Redesign of a nanobody against a bacterial cupin domain-containing protein

The site posed a mixed chemical problem. Its loops expose a run of aromatic side chains, which favor close, largely nonpolar contact, but several acidic residues and a few basic ones lie around that run. A binder therefore has to cover greasy surface without burying unpaired charge, and it also has to satisfy the polar backbone of the loops. The target was a cupin domain-containing protein from bacteria, a family built on a small beta-barrel fold. The binder was a nanobody of 112 residues. Every structure and every outcome described here was computed, not measured, so whether any of these designs really binds is unknown.

Target sequence: MPHSIAADARHETGHIFAPSGHATDQELIEILASHDGMRIERIVSHGQCSPDGFWYDQDEDEWVLLLSGAAAIAFACDESLQELKPGDYLLIPAGKRHRVAWTSPQEATVWLAIFSSQPLIATKQAEK
Starting nanobody sequence: EVQLVESGGGLVQAGGSLRLSCVASGIGADLYIAAWYRQPPGNERDWVATIQYGNTIYADSVKGRFTVSRDNAKNTLYLQMNSLEPEDTATYYCWDPRRFIWGQGTLVTVSS

This is the structural model for those sequences.
């Protein structure tokens, strides 16, 4: 099993705000990097929200950052809305039911999401 | 661009069965997470069932009568509807929660 990378291995680059060039009637999803237990996604919304009765109930932890735009996520357990502005992030643990309450209809909302089948540990909670 | 196309609707007598299909097409299309909704005549669109990777959950009104399944090789979602009642009359829609898109719908009419 190799334990090293060639000294001159190529890096990969991209731009999170790169234009999609596609219609805005669908949420855009682009996998930026992945392996068996994890993926990193760029997501672009244009006013989409979850219809009544739908809840995400996923087996993966999700760490999500809003990079531009505006949105809110609702959680089933406390019925509160988590409003997000650029720079806000949250960690949604596996099994925590949630839905997209709204995304801005006035501008594109760009998200960076990390999904992991292994638990993610929130370091901010350790500061208390 | 992903598209969803439902089929299999029609006229059926109360107590009968139908199986609906939803085929996903386009680059990146899949139905690992998907839902069925229905819109009765003159009413809002109501949630029917959700499938998420292998877990299924149903609205109380259809539990025990409807079954969601998926054929990953065909990118097709199924809704098996048994013991149909006139109240099940509706246009049935497939919904993609990742891309927030709907199919065109397929009409189911249950006569008494």
């Amino acid at each position: 099993m190799p334990h090293s990378i060639a000294a001159d291995a190529r890096h990969e680059t991209g731009h999170i705000f790169a234009p999609s060039g596609h219609a805005t009637d669908q949420e855009l999803i682009e996998i930026l990097a992945s392996h068996d237990g994890m993926r990193i996604e760029r997501i672009v919304s244009h006013g989409q929200c979850s219809p009544d009765g739908f809840w995400y109930d996923q087996d993966e932890d999700e760490w999500v950052l809003l990079l531009s735009g505006a949105a809110a996520i609702a959680f089933a357990c406390d019925e509160s809305l988590q409003e997000l502005k650029p720079g806000d992030y949250l960690l949604i643990p596996a099994g925590k039911r949630h839905r997209v309450a709204w995304t801005s209809p006035q501008e594109a909302t760009v998200w960076l999401a990390i999904f992991s089948s292994q638990p993610l540990i929130a370091t901010k909670q350790a500061e208390k | 661009e992903v598209q969803l196309v439902e089929s299999g609707g029609g006229l059926v007598q109360a107590g009968g069965s139908l199986r609906l299909s939803c085929v996903a097409s386009g680059i990146g299309a899949d139905l690992y997470i998907a839902a069925w909704y229905r819109q009765p005549p003159g009413n809002e669109r109501d949630w029917v069932a959700t499938i998420q990777y292998g877990n299924t959950i149903y609205a109380d009104s259809v539990k025990g009568r409807f079954t969601v399944s998926r054929d990953n090789a065909k990118n097709t979602l199924y809704l098996q509807m048994n013991s149909l009642e006139p109240e099940d009359t509706a246009t049935y829609y497939c919904w993609d929660p990742r891309r927030f898109i709907w199919g065109q719908g397929t009409l189911v009419t249950v006569s008494s």

Residues are numbered sequentially along each chain, so the nanobody numbers do not follow an antibody numbering scheme. On the target, the aromatic run is Phe54, Trp55 and Tyr56. The acidic residues nearby include Asp25, Glu27, Asp52, Asp57 and Asp59, and Arg39 and Arg97 carry positive charge. In the starting model, the binder's CDR3 lay across much of this surface, CDR2 reached the loop around the target's Asp57, and the framework residue Tyr37 hydrogen bonded through its side chain to the target backbone at Pro51, Asp52 and Phe54.

The first candidate combined I57E in CDR2 with P97S and F100M in CDR3. The modelled interface improved, and this candidate became the working design. Ile57 had made no steady contact, whereas Glu57 formed a salt bridge with the target's Arg97. Ser97 still packed on the target's Phe54 and Tyr56 but lost the backbone hydrogen bond to Tyr56 that Pro97 had made. Met100 kept most of the packing of Phe100, on the target's Glu27, Gln48, Cys49 and Val100. The new charge pairing probably helped, but the three substitutions were not separated.

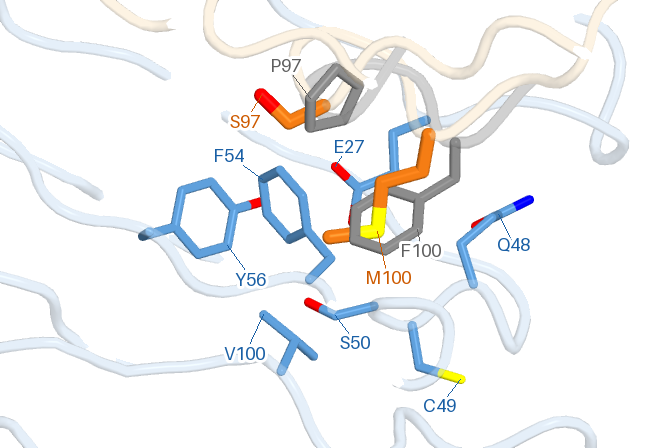
Close-up of F100M and P97S, with the old side chains in gray, the new ones in orange and the target's Glu27, Gln48, Cys49, Ser50, Phe54, Tyr56 and Val100 in blue. Only one of the repeated predictions is pictured each time, with dashes for its possible hydrogen bonds; a bond that most other predictions lack is treated as absent in the text.

The next candidate carried Y32I in CDR1 and W95Y, M100T and I101S in CDR3. It scored below the working design, which was retained. Tyr95 kept its place on the target's Pro51 and Phe54 but lost Ser50. Thr100 no longer reached Cys49 or Val100, and Ser101 only grazed Gln26, on which Ile101 had packed. Smaller, more polar side chains in CDR3 probably covered less of the nonpolar surface. Gln52 gained contacts with the target's Trp55 and Tyr56, but these did not offset the decline.

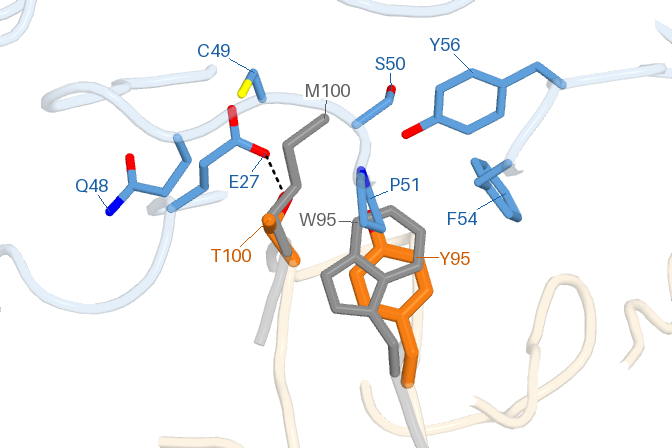
Close-up of M100T and W95Y with the target's Glu27, Gln48, Cys49, Ser50, Pro51, Phe54 and Tyr56.

T50I in CDR2 was then combined with S97T and I101L in CDR3. Predicted affinity fell by a large margin, and the working design stood. The three substituted positions kept their packing: residue 50 on the target's Phe54, residue 97 on Phe54 and Tyr56, and residue 101 on Gln26. Thr97 even added a backbone hydrogen bond to Tyr56. The losses appeared at the binder's Tyr37, which gave up its hydrogen bonds to the target backbone at Pro51 and Phe54 and its packing on Asp52. Those lost polar contacts may account for the drop, though which substitution caused them is unknown.

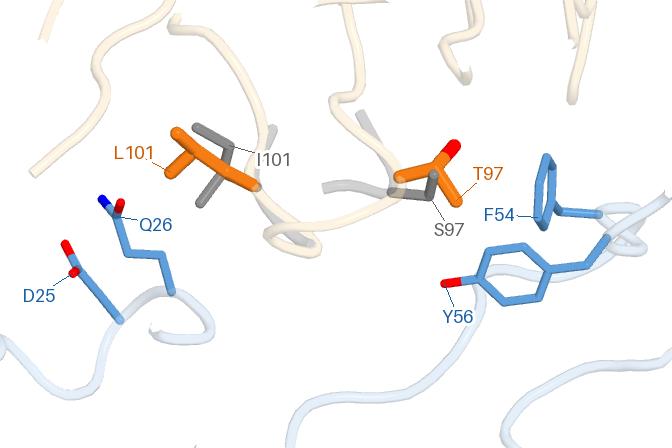
Close-up of S97T and I101L with the target's Asp25, Gln26, Phe54 and Tyr56.

Another candidate brought together I33L and A35R in CDR1 with S97N and I101L in CDR3. The modelled interface deteriorated badly, and nothing was carried forward. In the working design, Ile33 and Ser97 both packed on the target's Phe54 and Tyr56, Ala35 made slight contact with Phe54, and Ile101 packed on Gln26. The variant could not be placed reliably, so its contacts cannot be compared. The large, charged Arg35 in place of a small alanine beside an aromatic ring is one plausible cause.

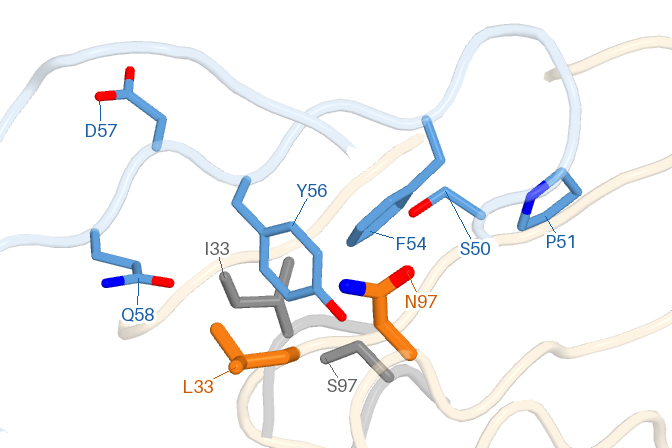
Close-up of S97N and I33L, with the variant laid onto the earlier design's pose and the target's Ser50, Pro51, Phe54, Tyr56, Asp57 and Gln58 shown.

Y32H and I33H in CDR1 were tested with W95Y and R99Q in CDR3. Predicted affinity was essentially unchanged, so the working design was kept. His33 left the target's Phe54 and Tyr56 and packed on Gln58 instead, while His32 lost the slight contacts of Tyr32. Tyr95 kept Pro51 and Phe54, and Gln99 preserved both the packing on Gln26 and the backbone pairing with Glu27. New contacts from the binder's Ala35 to Phe54 and from Gln52 to Trp55 and Tyr56 may have balanced what was lost.

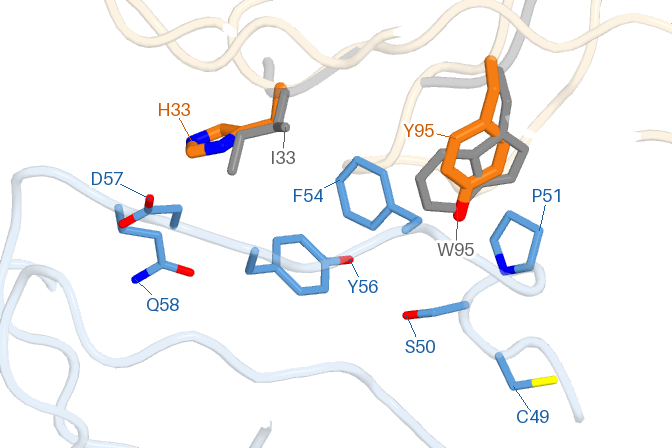
Close-up of W95Y and I33H with the target's Cys49, Ser50, Pro51, Phe54, Tyr56, Asp57 and Gln58.

E57R, in CDR2, was examined alone. It scored level with the working design and was not adopted. Glu57 had paired with the target's Arg97. Arg57 instead formed a salt bridge with the target's Asp57, but it then sat near Arg97, a like charge. With acidic and basic target residues both within reach, either sign of charge probably finds a partner here, at some cost in repulsion.

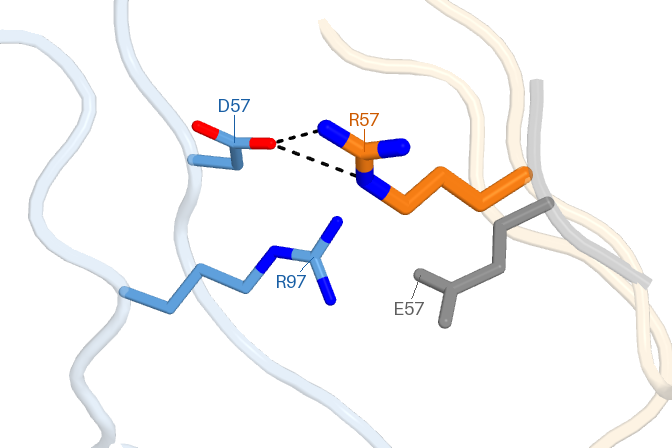
Close-up of E57R with the target's Asp57 and Arg97.

S97R, in CDR3, was also made as a single substitution. Predicted affinity fell steeply, and the working design remained in place. Ser97 had packed on the target's Phe54 and Tyr56, and with arginine there the model gave no trustworthy placement of the binder. A long, charged side chain was probably hard to accommodate where a small one had fitted.

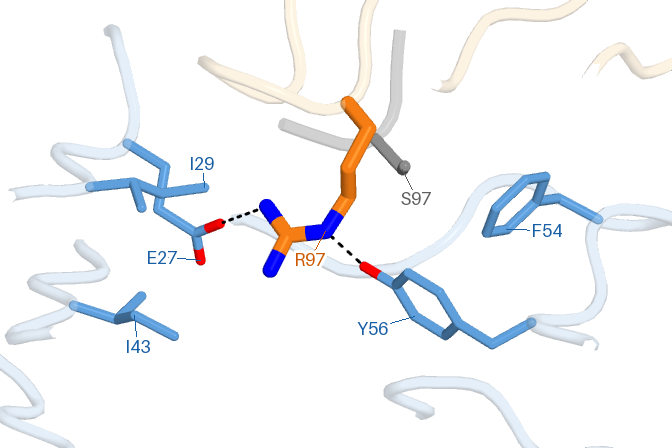
Close-up of S97R with the target's Glu27, Ile29, Ile43, Phe54 and Tyr56.

Y53G, in CDR2, was the only change in the following candidate. It scored above the working design and replaced it. Tyr53 had packed on the target's Asp59, and Gly53 made no steady contact. The neighboring Gln52, however, now hydrogen bonded through its side chain to the backbone of Trp55 and packed on Tyr56. Removing a bulky side chain may have let this loop settle closer. The Gln52 contacts cannot be the whole explanation, because they had also appeared in candidates that did not improve.

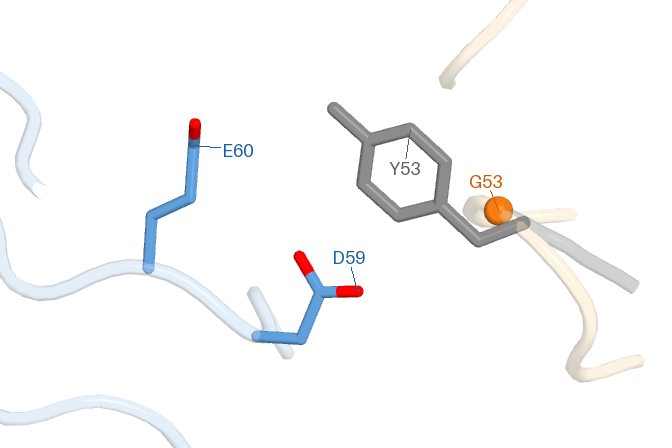
Close-up of Y53G with the target's Asp59 and Glu60.

From this glycine-bearing design, a candidate was built with I33T in CDR1 and S97P, R99S and M100Y in CDR3. Its predicted affinity was neither clearly higher nor clearly lower, and it was set aside. Thr33 kept the target's Phe54 but lost Tyr56. Pro97 reproduced the contacts of Ser97, including a backbone hydrogen bond to Tyr56. Ser99 lost the packing on Gln26 but held the backbone pairing with Glu27. Tyr100 gave up Val100 and gained a hydrogen bond to Tyr56, a trade that may have helped keep the balance even.

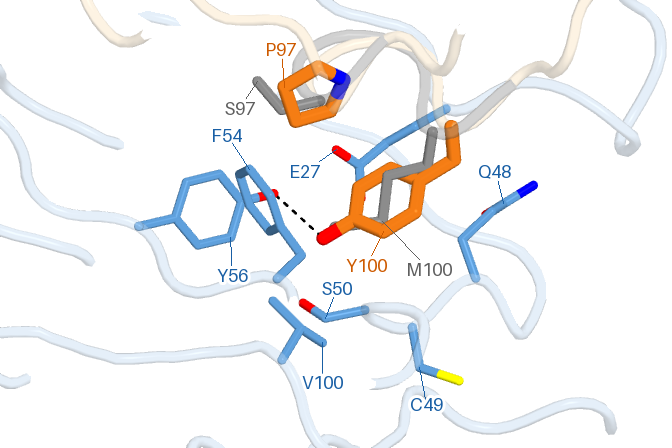
Close-up of M100Y and S97P with the target's Glu27, Gln48, Cys49, Ser50, Phe54, Tyr56 and Val100.

Y32D in CDR1 was joined with S97T and R98Y in CDR3. The modelled interface was much worse, and the working design did not change. Thr97 retained its packing on the target's Phe54 and Tyr56 and a hydrogen bond to Tyr56. Tyr98 still packed on Ile29 but lost the salt bridge that Arg98 had made with Glu41. Asp32 lost the slight contact with Asp59, and Arg99 no longer packed on Gln26. Replacing a positive charge and adding a negative one was probably unfavorable near so many acidic target residues.

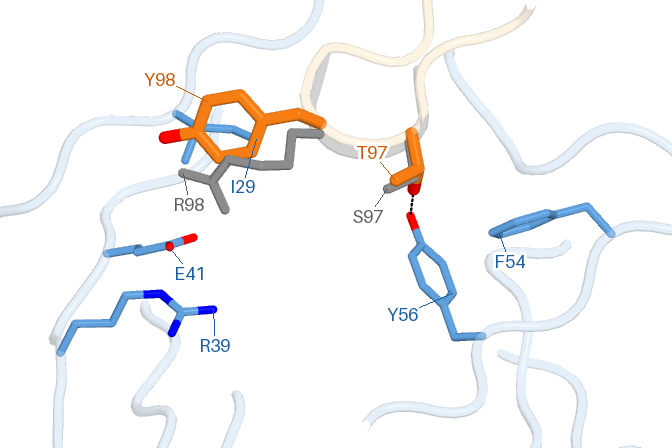
Close-up of R98Y and S97T with the target's Ile29, Arg39, Glu41, Phe54 and Tyr56.

The next set comprised D30N in CDR1 and Q52N, G54R and N55G in CDR2. Predicted affinity rose, and all four substitutions were carried into a new working design. Gly54 had made no steady contact. Arg54 formed a salt bridge with the target's Asp57, paired with it backbone to backbone, and packed on Asp57, Gln58, Asp59 and Gly95. Asn52 kept every contact of Gln52. Positions 30 and 55 touched nothing steadily before or after. Elsewhere, Tyr32 gained a hydrogen bond to Asp59, and Gly53 gained a backbone pairing with Asp57. A positive side chain beside two acids is a likely contributor, although no variant isolated it.

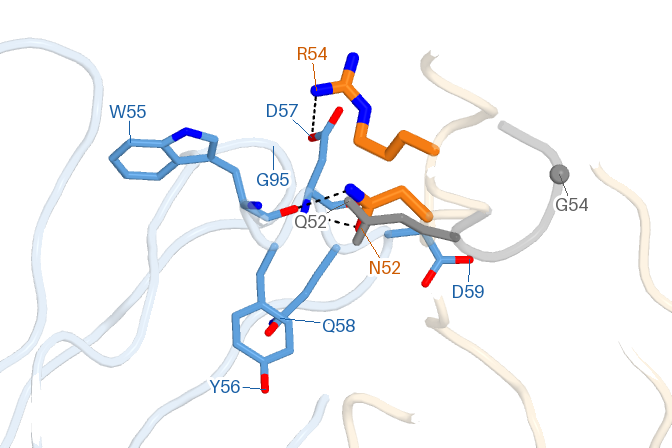
Close-up of Q52N and G54R with the target's Trp55, Tyr56, Asp57, Gln58, Asp59 and Gly95.

S97R was then repeated on the new background. Predicted affinity was again far lower, and the substitution was dropped. This time the binder could be placed, and Arg97 still packed on the target's Phe54 and Tyr56. The backbone hydrogen bond from residue 97 to Tyr56 was gone, as were the Tyr32 bond to Asp59 and the Gly53 pairing with Asp57. The larger side chain probably disturbed the fit beyond its own position.

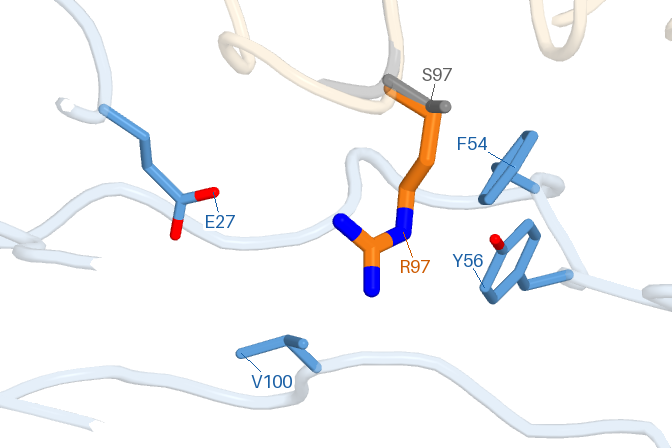
Close-up of S97R with the target's Glu27, Phe54, Tyr56 and Val100.

R99H, in CDR3, was introduced alone. It scored about the same as the working design, which was kept. Arg99 had packed on the target's Ile29, and His99 did not. The backbone pairing with Glu27 survived, which may be why losing the side-chain contact cost so little.

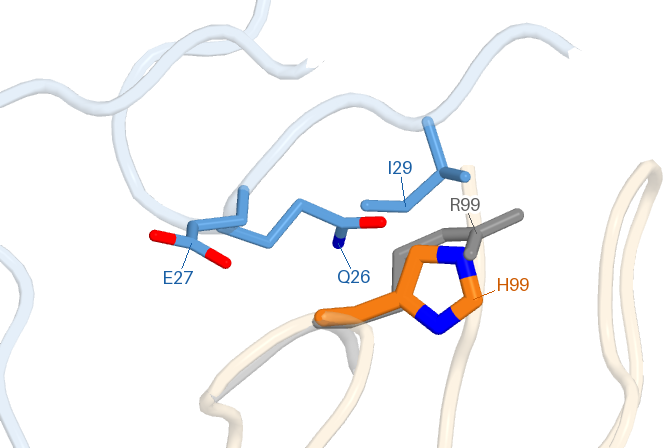
Close-up of R99H with the target's Gln26, Glu27 and Ile29.

T50V and G53K in CDR2 were paired with M100N in CDR3. The modelled interface deteriorated sharply, and the working design was left as it was. Thr50 had packed on the target's Phe54, Gly53 had paired through its backbone with Asp57, and Met100 had covered Glu27, Gln48, Cys49 and Val100. No dependable model of the variant emerged, so the contacts do not show what failed. Asn100, smaller and more polar than methionine, may have covered that patch less well.

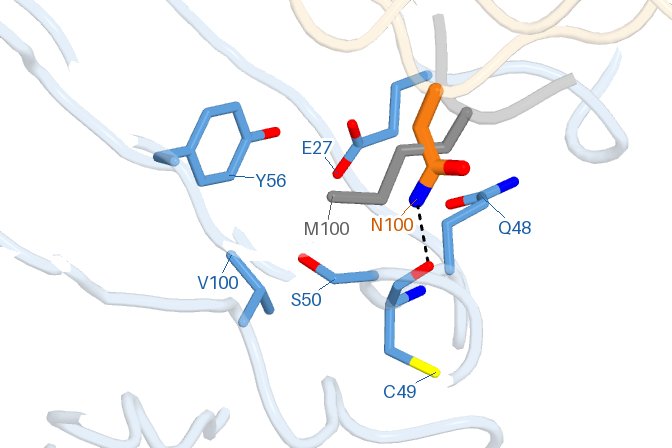
Close-up of M100N with the target's Glu27, Gln48, Cys49, Ser50, Tyr56 and Val100.

Three CDR2 substitutions, N52Y, G53K and E57W, made up another candidate. It scored far below the working design and was rejected. Asn52 had hydrogen bonded through its side chain to the backbone of the target's Trp55 and Asp57, Gly53 had paired with Asp57, and Glu57 had formed the salt bridge with Arg97. The variant's position was too uncertain for its contacts to be read. Larger side chains at all three positions probably crowded a closely fitted loop.

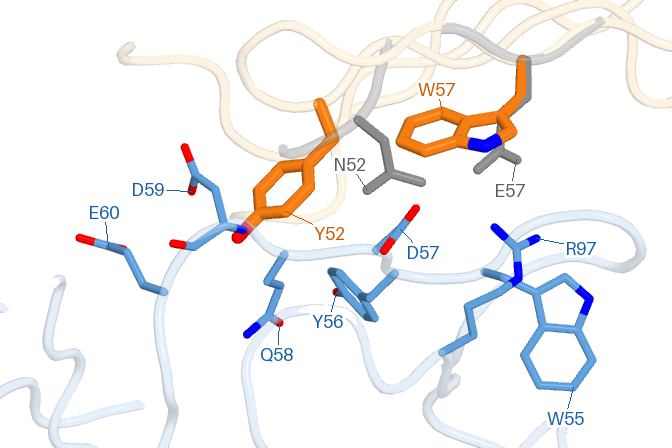
Close-up of N52Y and E57W, with the variant laid onto the earlier design's pose and the target's Trp55, Tyr56, Asp57, Gln58, Asp59, Glu60 and Arg97 shown.

N52I and R54D in CDR2 were combined with R98W in CDR3. Predicted affinity dropped heavily, and the working design held. Asn52 had supplied side-chain hydrogen bonds, Arg54 a salt bridge with the target's Asp57, and Arg98 a salt bridge with Glu41. Once more the binder had no reliable modelled placement. Asp54 would put a negative charge where the target is already acidic, so repulsion is a reasonable suspicion.

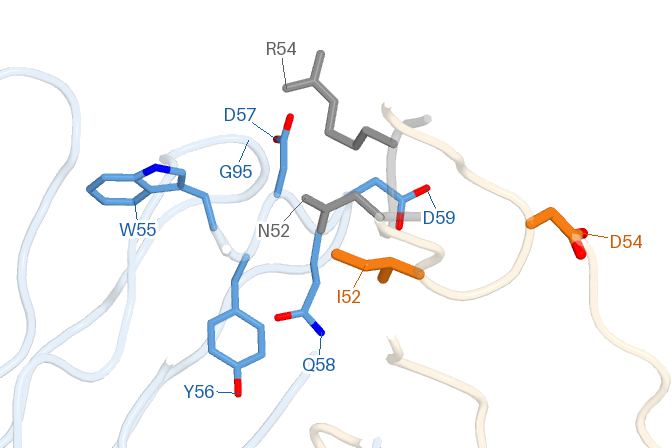
Close-up of N52I and R54D with the target's Trp55, Tyr56, Asp57, Gln58, Asp59 and Gly95.

R98K, in CDR3, was tried by itself. Predicted affinity barely moved, and arginine was retained. Arg98 had packed on the target's Ile29 and bridged to Glu41, despite lying near the like-charged Arg39. Lys98 made only faint contact with Glu27 and Ile29. The contacts alone would suggest a loss, so they do not explain the result. The positive charge common to both residues may matter more than the particular salt bridge.

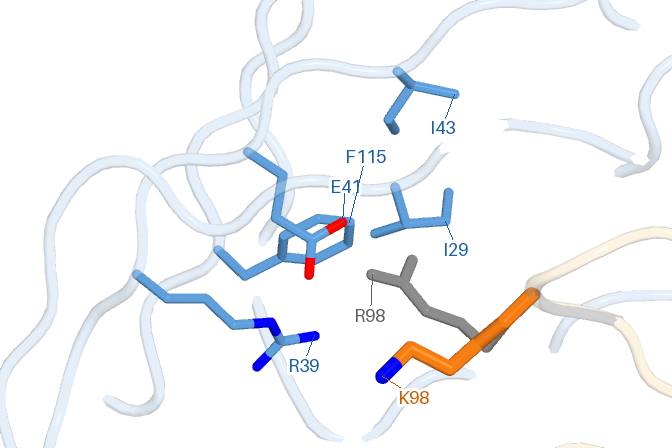
Close-up of R98K with the target's Ile29, Arg39, Glu41, Ile43 and Phe115.

A further candidate held T50K and G53A in CDR2 with R99G and I101T in CDR3. The modelled interface was far poorer, and the working design survived unchanged. Lys50 still packed on the target's Phe54 and gained a hydrogen bond to the backbone of Trp55, but it came close to the like-charged Arg97. Ala53 lost the backbone pairing with Asp57, as did Arg54. Gly99 kept its pairing with Glu27, while Thr101 barely met Gln26. The weakened backbone pairing around Asp57 probably contributed, though the four substitutions cannot be told apart.

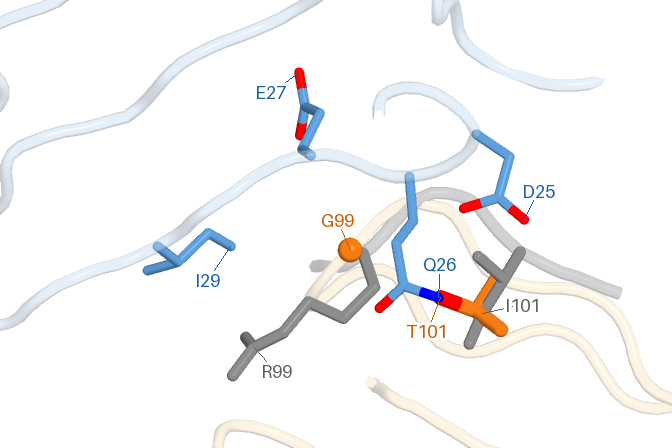
Close-up of R99G and I101T with the target's Asp25, Gln26, Glu27 and Ile29.

The best design overall was therefore the one that had gained Arg54. Relative to the start it carried D30N, Q52N, Y53G, G54R, N55G, I57E, P97S and F100M, and its predicted affinity was far higher.

Final nanobody sequence: EVQLVESGGGLVQAGGSLRLSCVASGIGANLYIAAWYRQPPGNERDWVATINGRGTEYADSVKGRFTVSRDNAKNTLYLQMNSLEPEDTATYYCWDSRRMIWGQGTLVTVSS

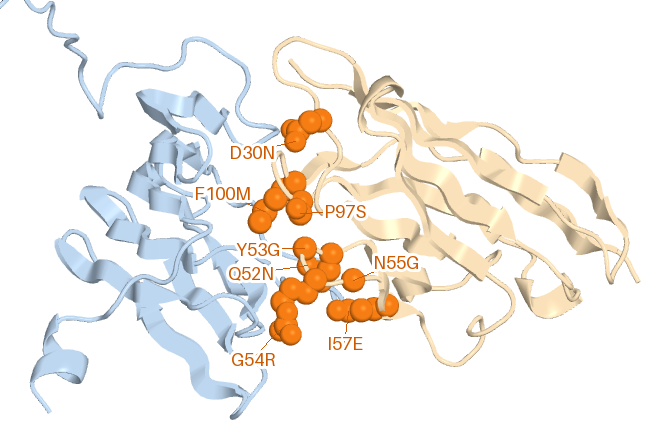
The whole final complex, with the target in pale blue, the binder in pale orange and the side chains that differ from the start as orange spheres.

Taken together, the predictions favor a binder that covers the target's Phe54 and Tyr56 with compact side chains and meets the surrounding charges with opposite ones. Position 97 is the clearest case. Serine suited it and proline was tolerated, while arginine alone was strongly unfavorable on two backgrounds. Threonine and asparagine appeared there only in poor combinations, so their own effects remain open.

In CDR2, glycine at position 53 was favored over tyrosine by a direct comparison, and lysine or alanine there occurred only in candidates that fell far behind. Position 54 appears to want a positive side chain facing the target's Asp57 and Asp59, and position 52 a polar, amide-bearing one that can hydrogen bond to the loop backbone. Both conclusions rest on combined substitutions. Position 57 accepted either glutamate or arginine. Threonine at position 50 was never improved upon, but each alternative was tested only in company.

In CDR3, position 100 favors a sizeable side chain with nonpolar character: methionine served well and tyrosine was tolerated in combination, whereas candidates with threonine or asparagine declined. Position 98 accepted lysine in place of arginine, which points to positive charge. Position 99 was permissive toward its side chain as long as the backbone pairing with the target's Glu27 remained, although that pairing did not rescue the candidate carrying glycine. Isoleucine at position 101 and tryptophan at position 95 are sensible to keep, with the caveat that neither was tested singly. The framework's Tyr37 also deserves protection, since a marked decline accompanied the loss of its hydrogen bonds.

The main things to avoid are bulk at positions 53 and 97, added negative charge facing the acidic loop, and small polar replacements where CDR3 covers nonpolar surface. Gaining a contact was not enough by itself, since several candidates did so without any predicted benefit.